# Minibinder variants against a Planctomycetota nucleotidyl transferase domain

The target is a polymerase nucleotidyl transferase domain-containing protein from Planctomycetota, and the sequence used here may be just one domain of it.

Target sequence: MLAERTRGLLRESLSRHVPGTAVWVYGSLVKPGRFHEWSDVDVALESLPAGMTLEYLQSLLSADVGREADVCLIDRTRLKPVIEGSGERWIA

Starting binder, a helical minibinder of 90 residues: NPVLDDVAELIKEAVKKGVIPKKVAEYYLEQIEKIEEAERRGERRRAKKIKRRLAKFLALLKELFREKGEEEDAEEAEKLYRELEEEIKQ

Backbone model:
């Protein structure tokens, strides 16, 4: 299934690049029936490890997952309440 | 597209100089091909969406080249960023 394979690639990529970081996966990837060939992957980090930038992490995740990844800090987005209400919290 | 050709060459230089992993370069070179395909099909919104993400990547490349002391390549990244932004406006 496209969504399950994509979730697996994302989990593996996050574990490699930001191990131990709490992240929120949200958007179409976590909504049944909503994830399609053109869908982006949406991730909101609770923290950013030293030596990593959001932009660099976005490029790494995109390459590993094979599709566009959008990365933000959960405390800096207007979507925080929506993400916490409907997203999935993962520990990388 | 001469801007995209120049971006592709800069991405290859970034790998050669160890600025980005090869897998990252392969992904963005593929995105360049997708921009060109979208333009051939008249899918202007899709082409612009991908160009915006490529522009963000050029901004990243500029900073990564500077961290390695590669000022000429960083300046090229900035130039191509501006040229790509002009294409997005059209």
């Amino acid at each position: 299934m496209l969504a399950e394979r994509t979730r697996g690639l994302l989990r593996e990529s996050l574990s490699r690049h930001v191990p131990g970081t709490a992240v929120w996966v949200y958007g179409s990837l976590v909504k049944p029936g909503r994830f399609h060939e053109w869908s982006d992957v949406d991730v909101a980090l609770e923290s950013l490890p030293a030596g990593m930038t959001l932009e660099y992490l976005q490029s790494l995740l995109s390459a590993d997952v094979g599709r566009e990844a959008d990365v933000c800090l959960i405390d800096r987005t207007r979507l925080k309440p929506v993400i916490e209400g409907s997203g999935e919290r993962w520990i990388a | 597209n001469p801007v995209l050709d120049d971006v592709a060459e800069l991405i290859k230089e970034a790998v050669k100089k160890g600025v980005i992993p090869k897998k990252v370069a392969e992904y963005y070179l593929e995105q360049i091909e997708k921009i060109e395909e979208a333009e051939r099909r008249g899918e202007r919104r899709r082409a612009k969406k991908i160009k915006r993400r490529l522009a963000k990547f050029l901004a990243l490349l500029k900073e990564l080249f500077r961290e390695k002391g590669e000022e000429e390549d960083a300046e090229e990244a900035e130039k191509l960023y501006r040229e790509l932004e002009e294409e997005i406006k059209q």

The site on the target includes a helical stretch (E55, Y56, Q58, S59, L60, S62, A63 and D64), the loop after it (G66, R67 and E68), strand residue D70, and loop residues W38 and D40. The binder meets it with helices 2 and 3.

All structures here are models, and every effect on binding is a computed estimate that no experiment has tested. Each variant is built on the running best and compared with it. Mutations always refer to the binder.

## The facing sides of helices 2 and 3

With Y27->F, R53->F and K89->A, the binder is predicted to hold the target far more firmly than the starting design does. In helix 2, F27 keeps the tyrosine's packing against target S62, A63, G66 and R67, while giving up its hydrogen bond to the backbone of E68. In helix 3, R53 forms salt bridges with target D40, E68 and D70; F53 loses these but still lies against E68, and binder K49 picks up a salt bridge to that glutamate. Position 89, in helix 4, has no lasting contact either way.

One reading is that a phenyl ring covers the nonpolar stem of E68 while the lysine takes care of its charge, although no single mutation can be credited. All three are carried forward.

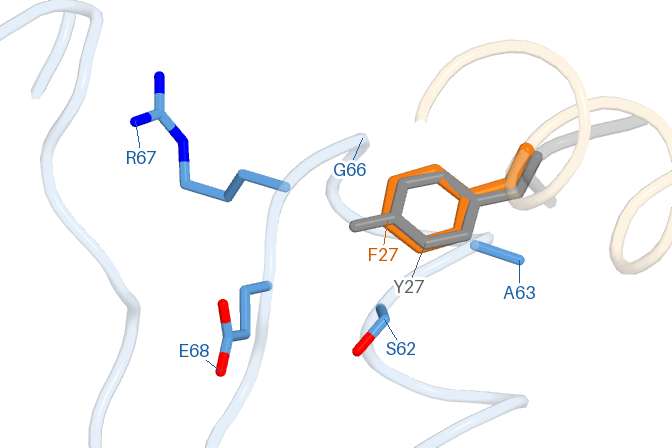
Y27->F beside target S62, A63, G66, R67 and E68, with the old side chain gray, the new one orange and the target's residues blue. Here and below, any dashes link polar atoms that lie close in one sampled model; only those that persist from model to model count as bonds in the text.

Applied to this binder, I32->V, K34->L, K56->A and E87->Q are predicted to be strongly detrimental to binding. Binder K56, in helix 3, only grazes target Q58, and alanine loses that touch. Positions 32 and 34 in helix 2 and 87 in helix 4 stay clear of the target throughout. So small a change in contacts does not explain so large a loss. The running best stands.

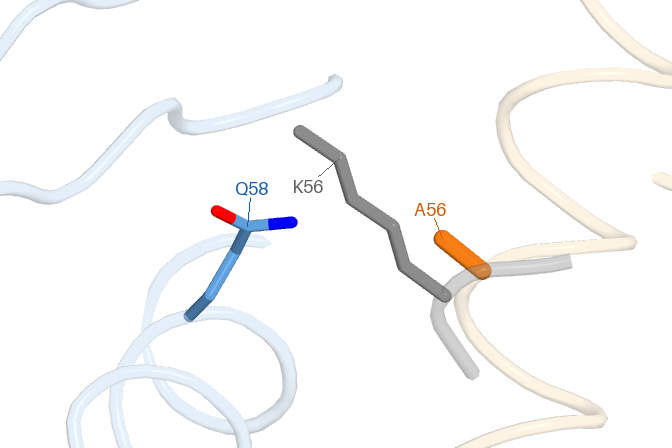
K56->A with target Q58.

Next come F27->Y, Y28->H, K56->E and L60->I. Predicted verdict: a large loss. The variant has no reliable placement on the target, so its contacts cannot be read. In the running best, binder Y28 rests on target S59, and binder L60 on target E55 and Y56. Histidine is smaller and more polar than tyrosine, isoleucine branches closer to the backbone than leucine, and E56 adds negative charge facing an acidic site. Any of these could contribute. Tyrosine at 27 is unlikely to be the whole cause, since the starting design docks with it. Nothing is kept.

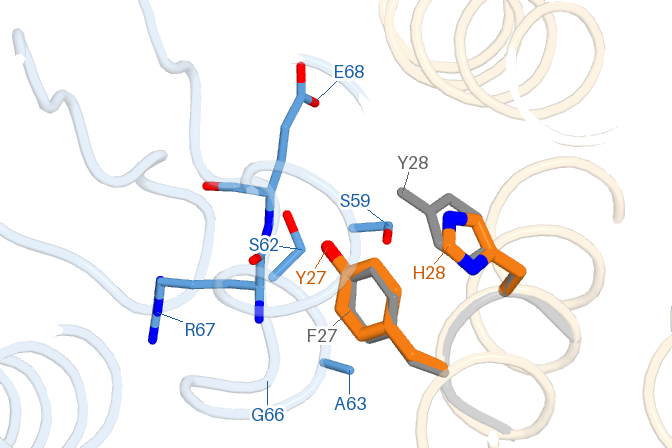
F27->Y and Y28->H laid onto the earlier design's pose, with target S59, S62, A63, G66, R67 and E68.

The thing to know about Y28->M, K49->R, F53->H and L60->I is that together they greatly weaken the modeled interaction. Again the binder finds no convincing position. The set alters the ring on target S59, the lysine that pairs with D40 and E68 in the running best, the ring on E68, and the leucine on E55 and Y56. L60->I is shared with the previous variant, which makes it a suspect, but it has company in both. The variant is dropped.

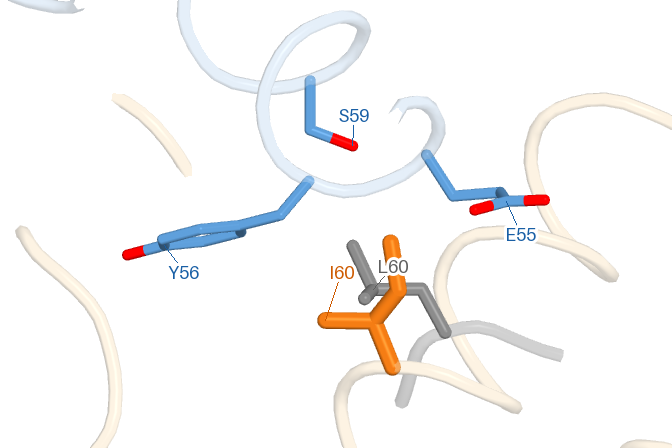
L60->I with target E55, Y56 and S59.

Predicted binding strength for the R46->H, F53->L, K56->I and L60->A variant seems far lower than for the running best. Yet its contacts look much the same. L53 still meets target E68, A60 still meets E55 and Y56, and I56 now sits against E55 and Q58. Position 46, in helix 3, has no stable contact in either design. The smaller side chains at 53 and 60 may bury less surface while touching the same partners, though the contacts alone do not identify the cause. The running best is unchanged.

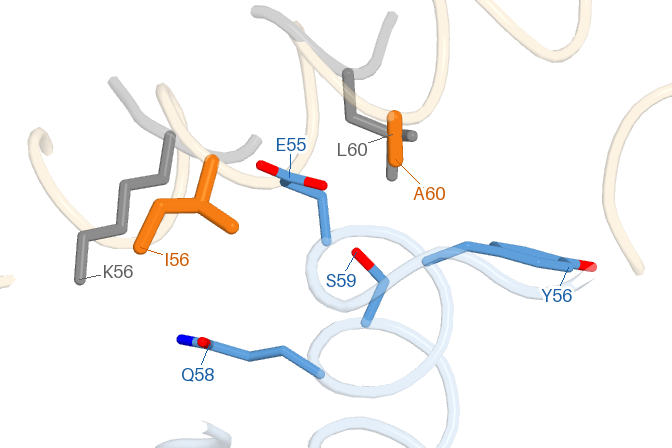
L60->A and K56->I with target E55, Y56, Q58 and S59.

Computed K23->I, F27->Q, Y28->Q and K49->N against the running best; the outcome is strongly negative for binding. No trustworthy docked arrangement emerges. Binder K23, in helix 2, normally lies on target A63 and forms a salt bridge with D64, and K49 pairs with D40 and E68. Neutral replacements cannot form those ion pairs, and flexible, polar glutamines lack the flat faces of the rings at 27 and 28. Charge pairing and packing plausibly both suffer. These mutations are left behind.

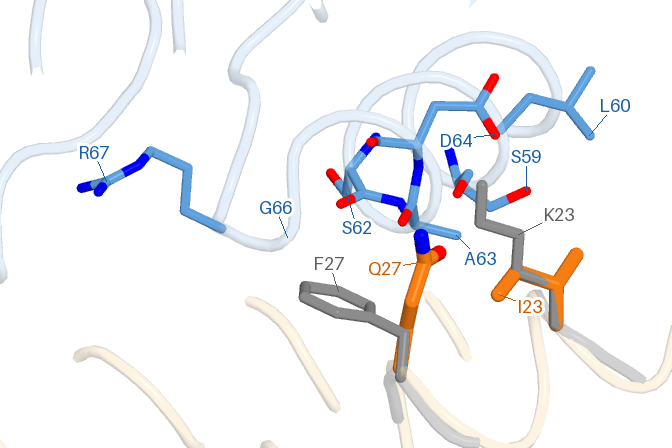
F27->Q and K23->I laid onto the earlier design's pose, with target S59, L60, S62, A63, D64, G66 and R67.

## Helix 3 opposite target D40, E68 and S59

With K49->F alone, the binder is expected to hold the target much less firmly. The lysine's salt bridges to target D40 and E68 give way to a ring that only brushes E68. The likely reason is that these carboxylates lose their positive partner. Phenylalanine is accepted one helical turn away at 53, but position 49 appears to do a different job. K49 stays.

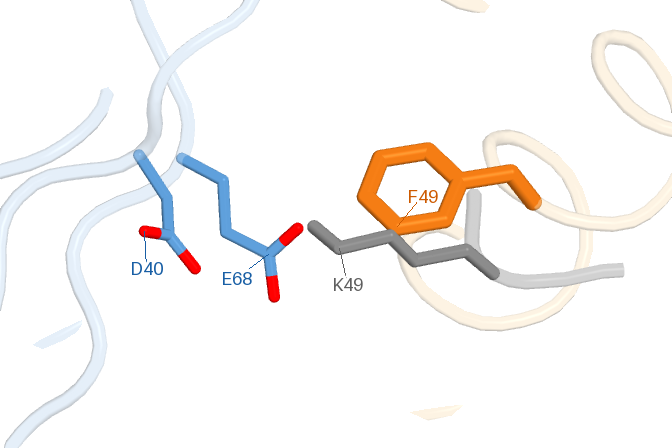
K49->F with target D40 and E68.

Applied to the running best, F57->L is predicted to be about neutral for binding. Binder F57 leans on target S59, whereas the smaller leucine makes no persistent contact. That contact therefore seems to contribute little, at least while Y28 also covers S59. With no gain to keep, F57 remains.

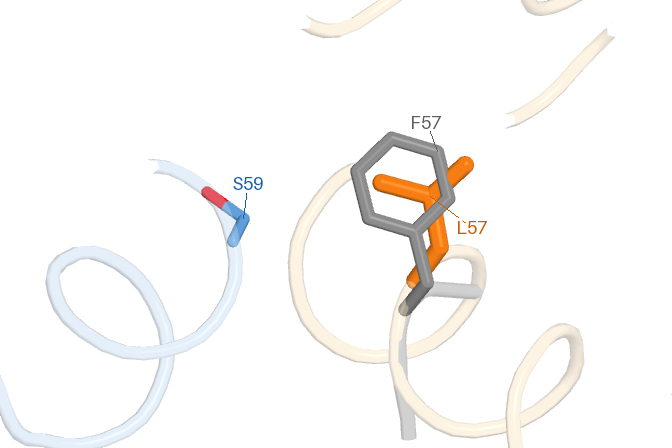
F57->L with target S59.

## The loop near target W38, and helices 1 and 4

The next variant combines I32->V, K34->E, E43->M and E83->Q. Predicted verdict: a gain. E43, in the loop between binder helices 2 and 3, has no regular partner, but M43 settles against target W38. Binder R46 also regains the contact with W38 that it has in the starting design. Positions 32, 34 and 83 remain off the interface.

Methionine's flexible, nonpolar side chain suits an indole ring, so M43 is the most plausible source of the gain, though it is not tested alone. I32->V appears in an earlier losing variant too, a reminder that a group's outcome says little about each member. All four mutations join the running best.

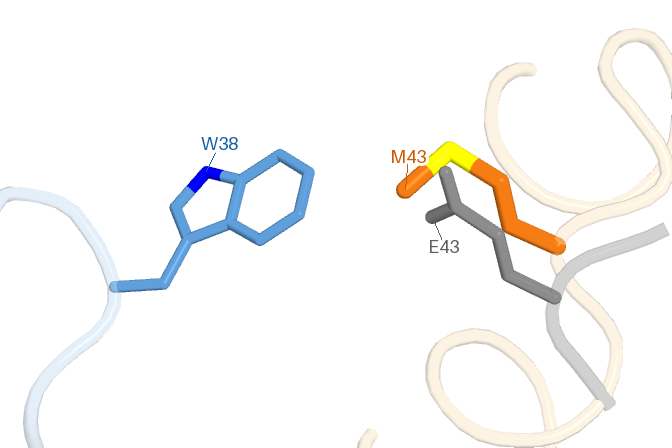
E43->M with target W38.

The thing to know about V15->G is that it strengthens the predicted interaction. Neither valine nor glycine at this helix 1 position makes a sustained contact with the target, so contacts offer no explanation. Glycine usually destabilizes helices, and any effect here is presumably indirect, perhaps through how the binder's own helices settle. G15 is carried forward.

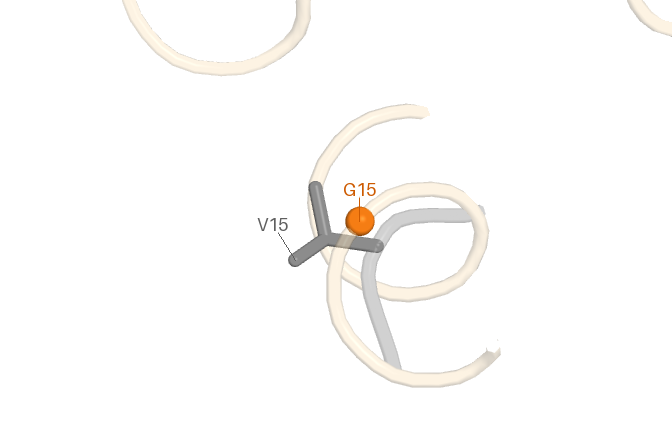
V15->G, with no target residue close enough to be drawn.

Computed binding strength for the K16->R, E67->Q and E86->A variant seems level with the running best. These binder positions lie in helices 1, 3 and 4, and none engages the target before or after. Removing negative charge here brings no evident benefit, even with an acidic site to bind. The mutations are not adopted.

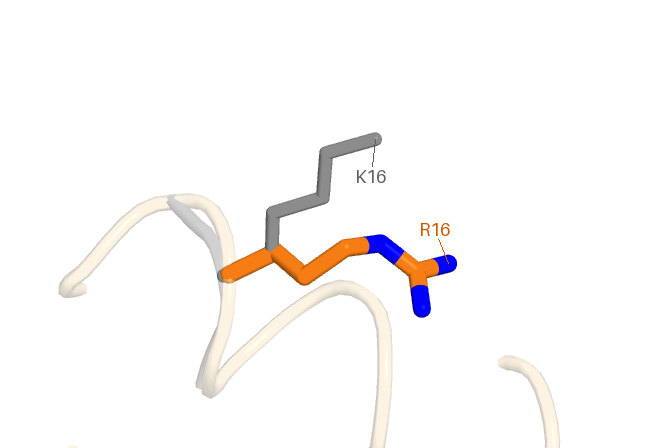
K16->R, with no target residue close enough to be drawn.

Computed V7->I against the running best; the outcome is essentially flat for binding. The mutation adds one carbon in helix 1, and neither side chain has a lasting contact with the target. V7 is retained.

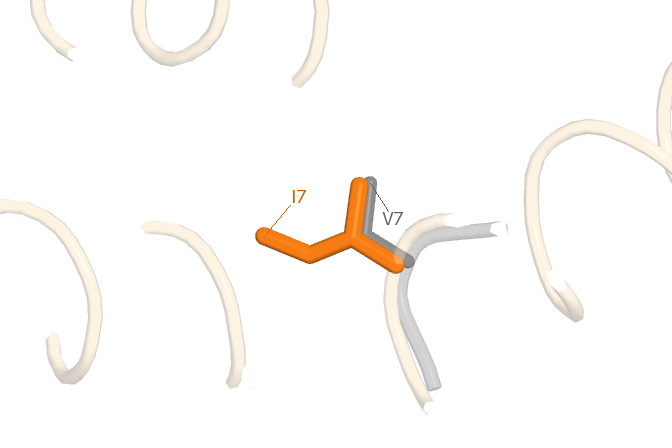
V7->I, with no target residue close enough to be drawn.

## Aromatic residues opposite target S59 to E68

With Y28->W, F53->L and F57->L, the binder is predicted to grip the target far less firmly. Its position on the target becomes uncertain. The mutations change the binder's Y28 and F57, both on target S59, and F53, on E68. F57->L is neutral by itself in an earlier background, so suspicion falls on the bulkier W28, the loss of the ring at 53, or the combination. F53->L has now appeared in two losing variants, but never alone. The running best holds.

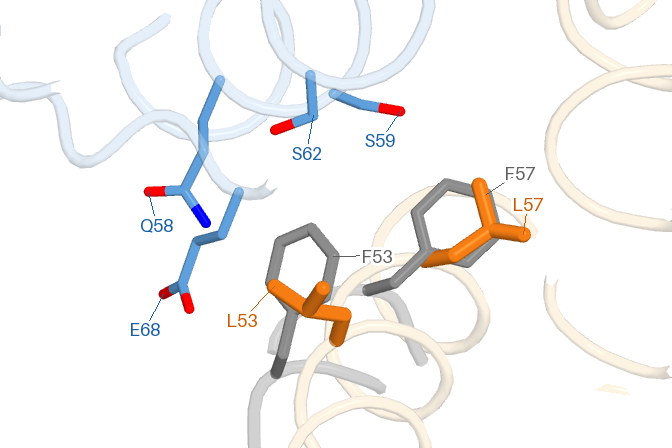
F53->L and F57->L with target Q58, S59, S62 and E68.

On its own, F27->L is predicted to be highly detrimental to binding. The model can no longer place the binder with confidence. F27 spans target S62, A63, G66 and R67, where the helix runs into the loop. Small residues and exposed backbone there probably suit a broad, flat ring, which leucine cannot supply despite being hydrophobic. This fits the other residues tried: the starting design docks with tyrosine, and the glutamine variant has no clear placement. F27 stays.

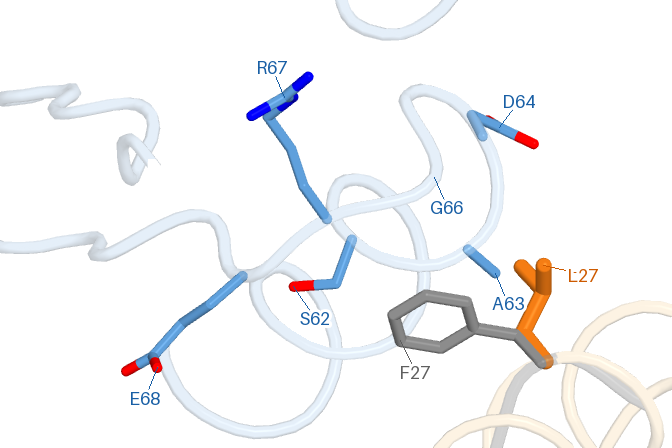
F27->L laid onto the earlier design's pose, with target S62, A63, D64, G66, R67 and E68.

## Arginines flanking the binder's loop

Next is R41->K. Predicted verdict: about neutral. The position, at the end of helix 2, has no stable contact with the target as either residue, and the swap preserves its positive charge. R41 is kept.

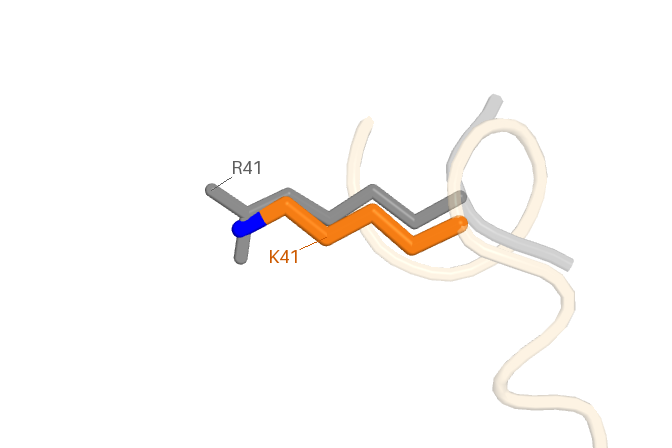
R41->K, with no target residue close enough to be drawn.

The thing to know about R45->K is that it leaves the modeled interaction much as it is. Unlike its helix 3 neighbor R46, position 45 does not engage the target with either side chain, so the similar outcome is unsurprising. R45 is kept.

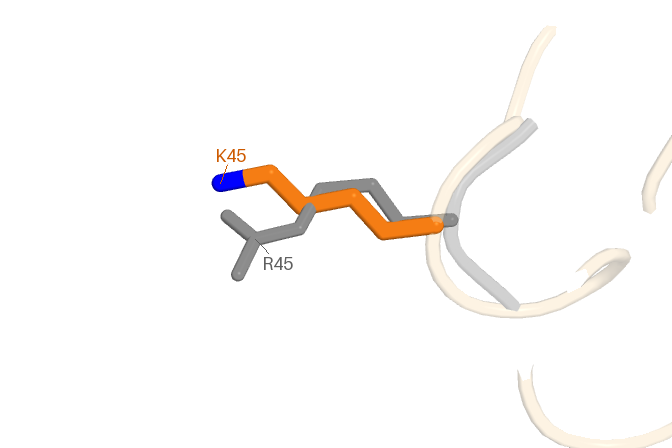
R45->K, with no target residue close enough to be drawn.

## The whole interface

The best design overall carries V15->G, Y27->F, I32->V, K34->E, E43->M, R53->F, E83->Q and K89->A. It is predicted to bind far better than the starting design, and its interface is modeled with confidence.

Final sequence: NPVLDDVAELIKEAGKKGVIPKKVAEFYLEQVEEIEEAERRGMRRRAKKIKRFLAKFLALLKELFREKGEEEDAEEAEKLYRQLEEEIAQ

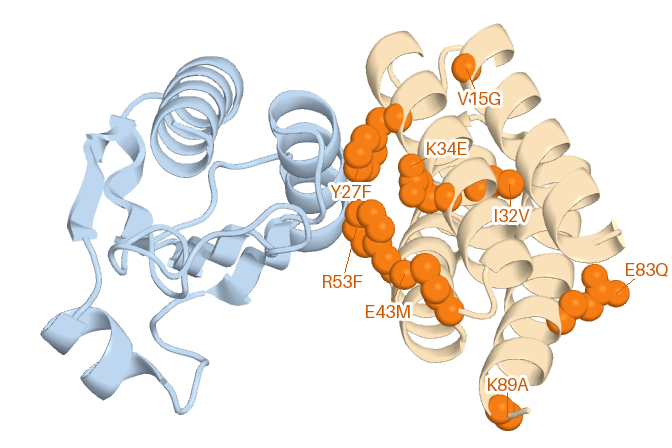
The whole final complex, with the target pale blue, the binder pale orange and the side chains that differ from the start as orange spheres.

## What this target wants from a binder

The predictions favor a flat aromatic ring at binder position 27, covering target S62, A63, G66 and R67, and a positive side chain at 49, paired with D40 and E68. Phenylalanine and lysine fill these roles, and single mutations support both.

The evidence elsewhere comes from grouped mutations. It favors F53 against target E68, Y28 against S59, binder L60 against E55 and Y56, K23 paired with D64, and M43 joining R46 on W38. The final model also places binder P21 on target L60, V24 on L60 and A63, and L64 on Y56, none of them tested by mutation. Position 57 tolerates leucine, and the predicted benefit of G15 remains unexplained.

The predictions argue against trading the ring at 27 for leucine or the charge at 49 for phenylalanine. Changing several residues of the contact face at once is also risky, particularly when 28, 53 or 60 moves away from the choices above. Conservative swaps away from the interface, as at 7, 41 and 45, are expected to do little.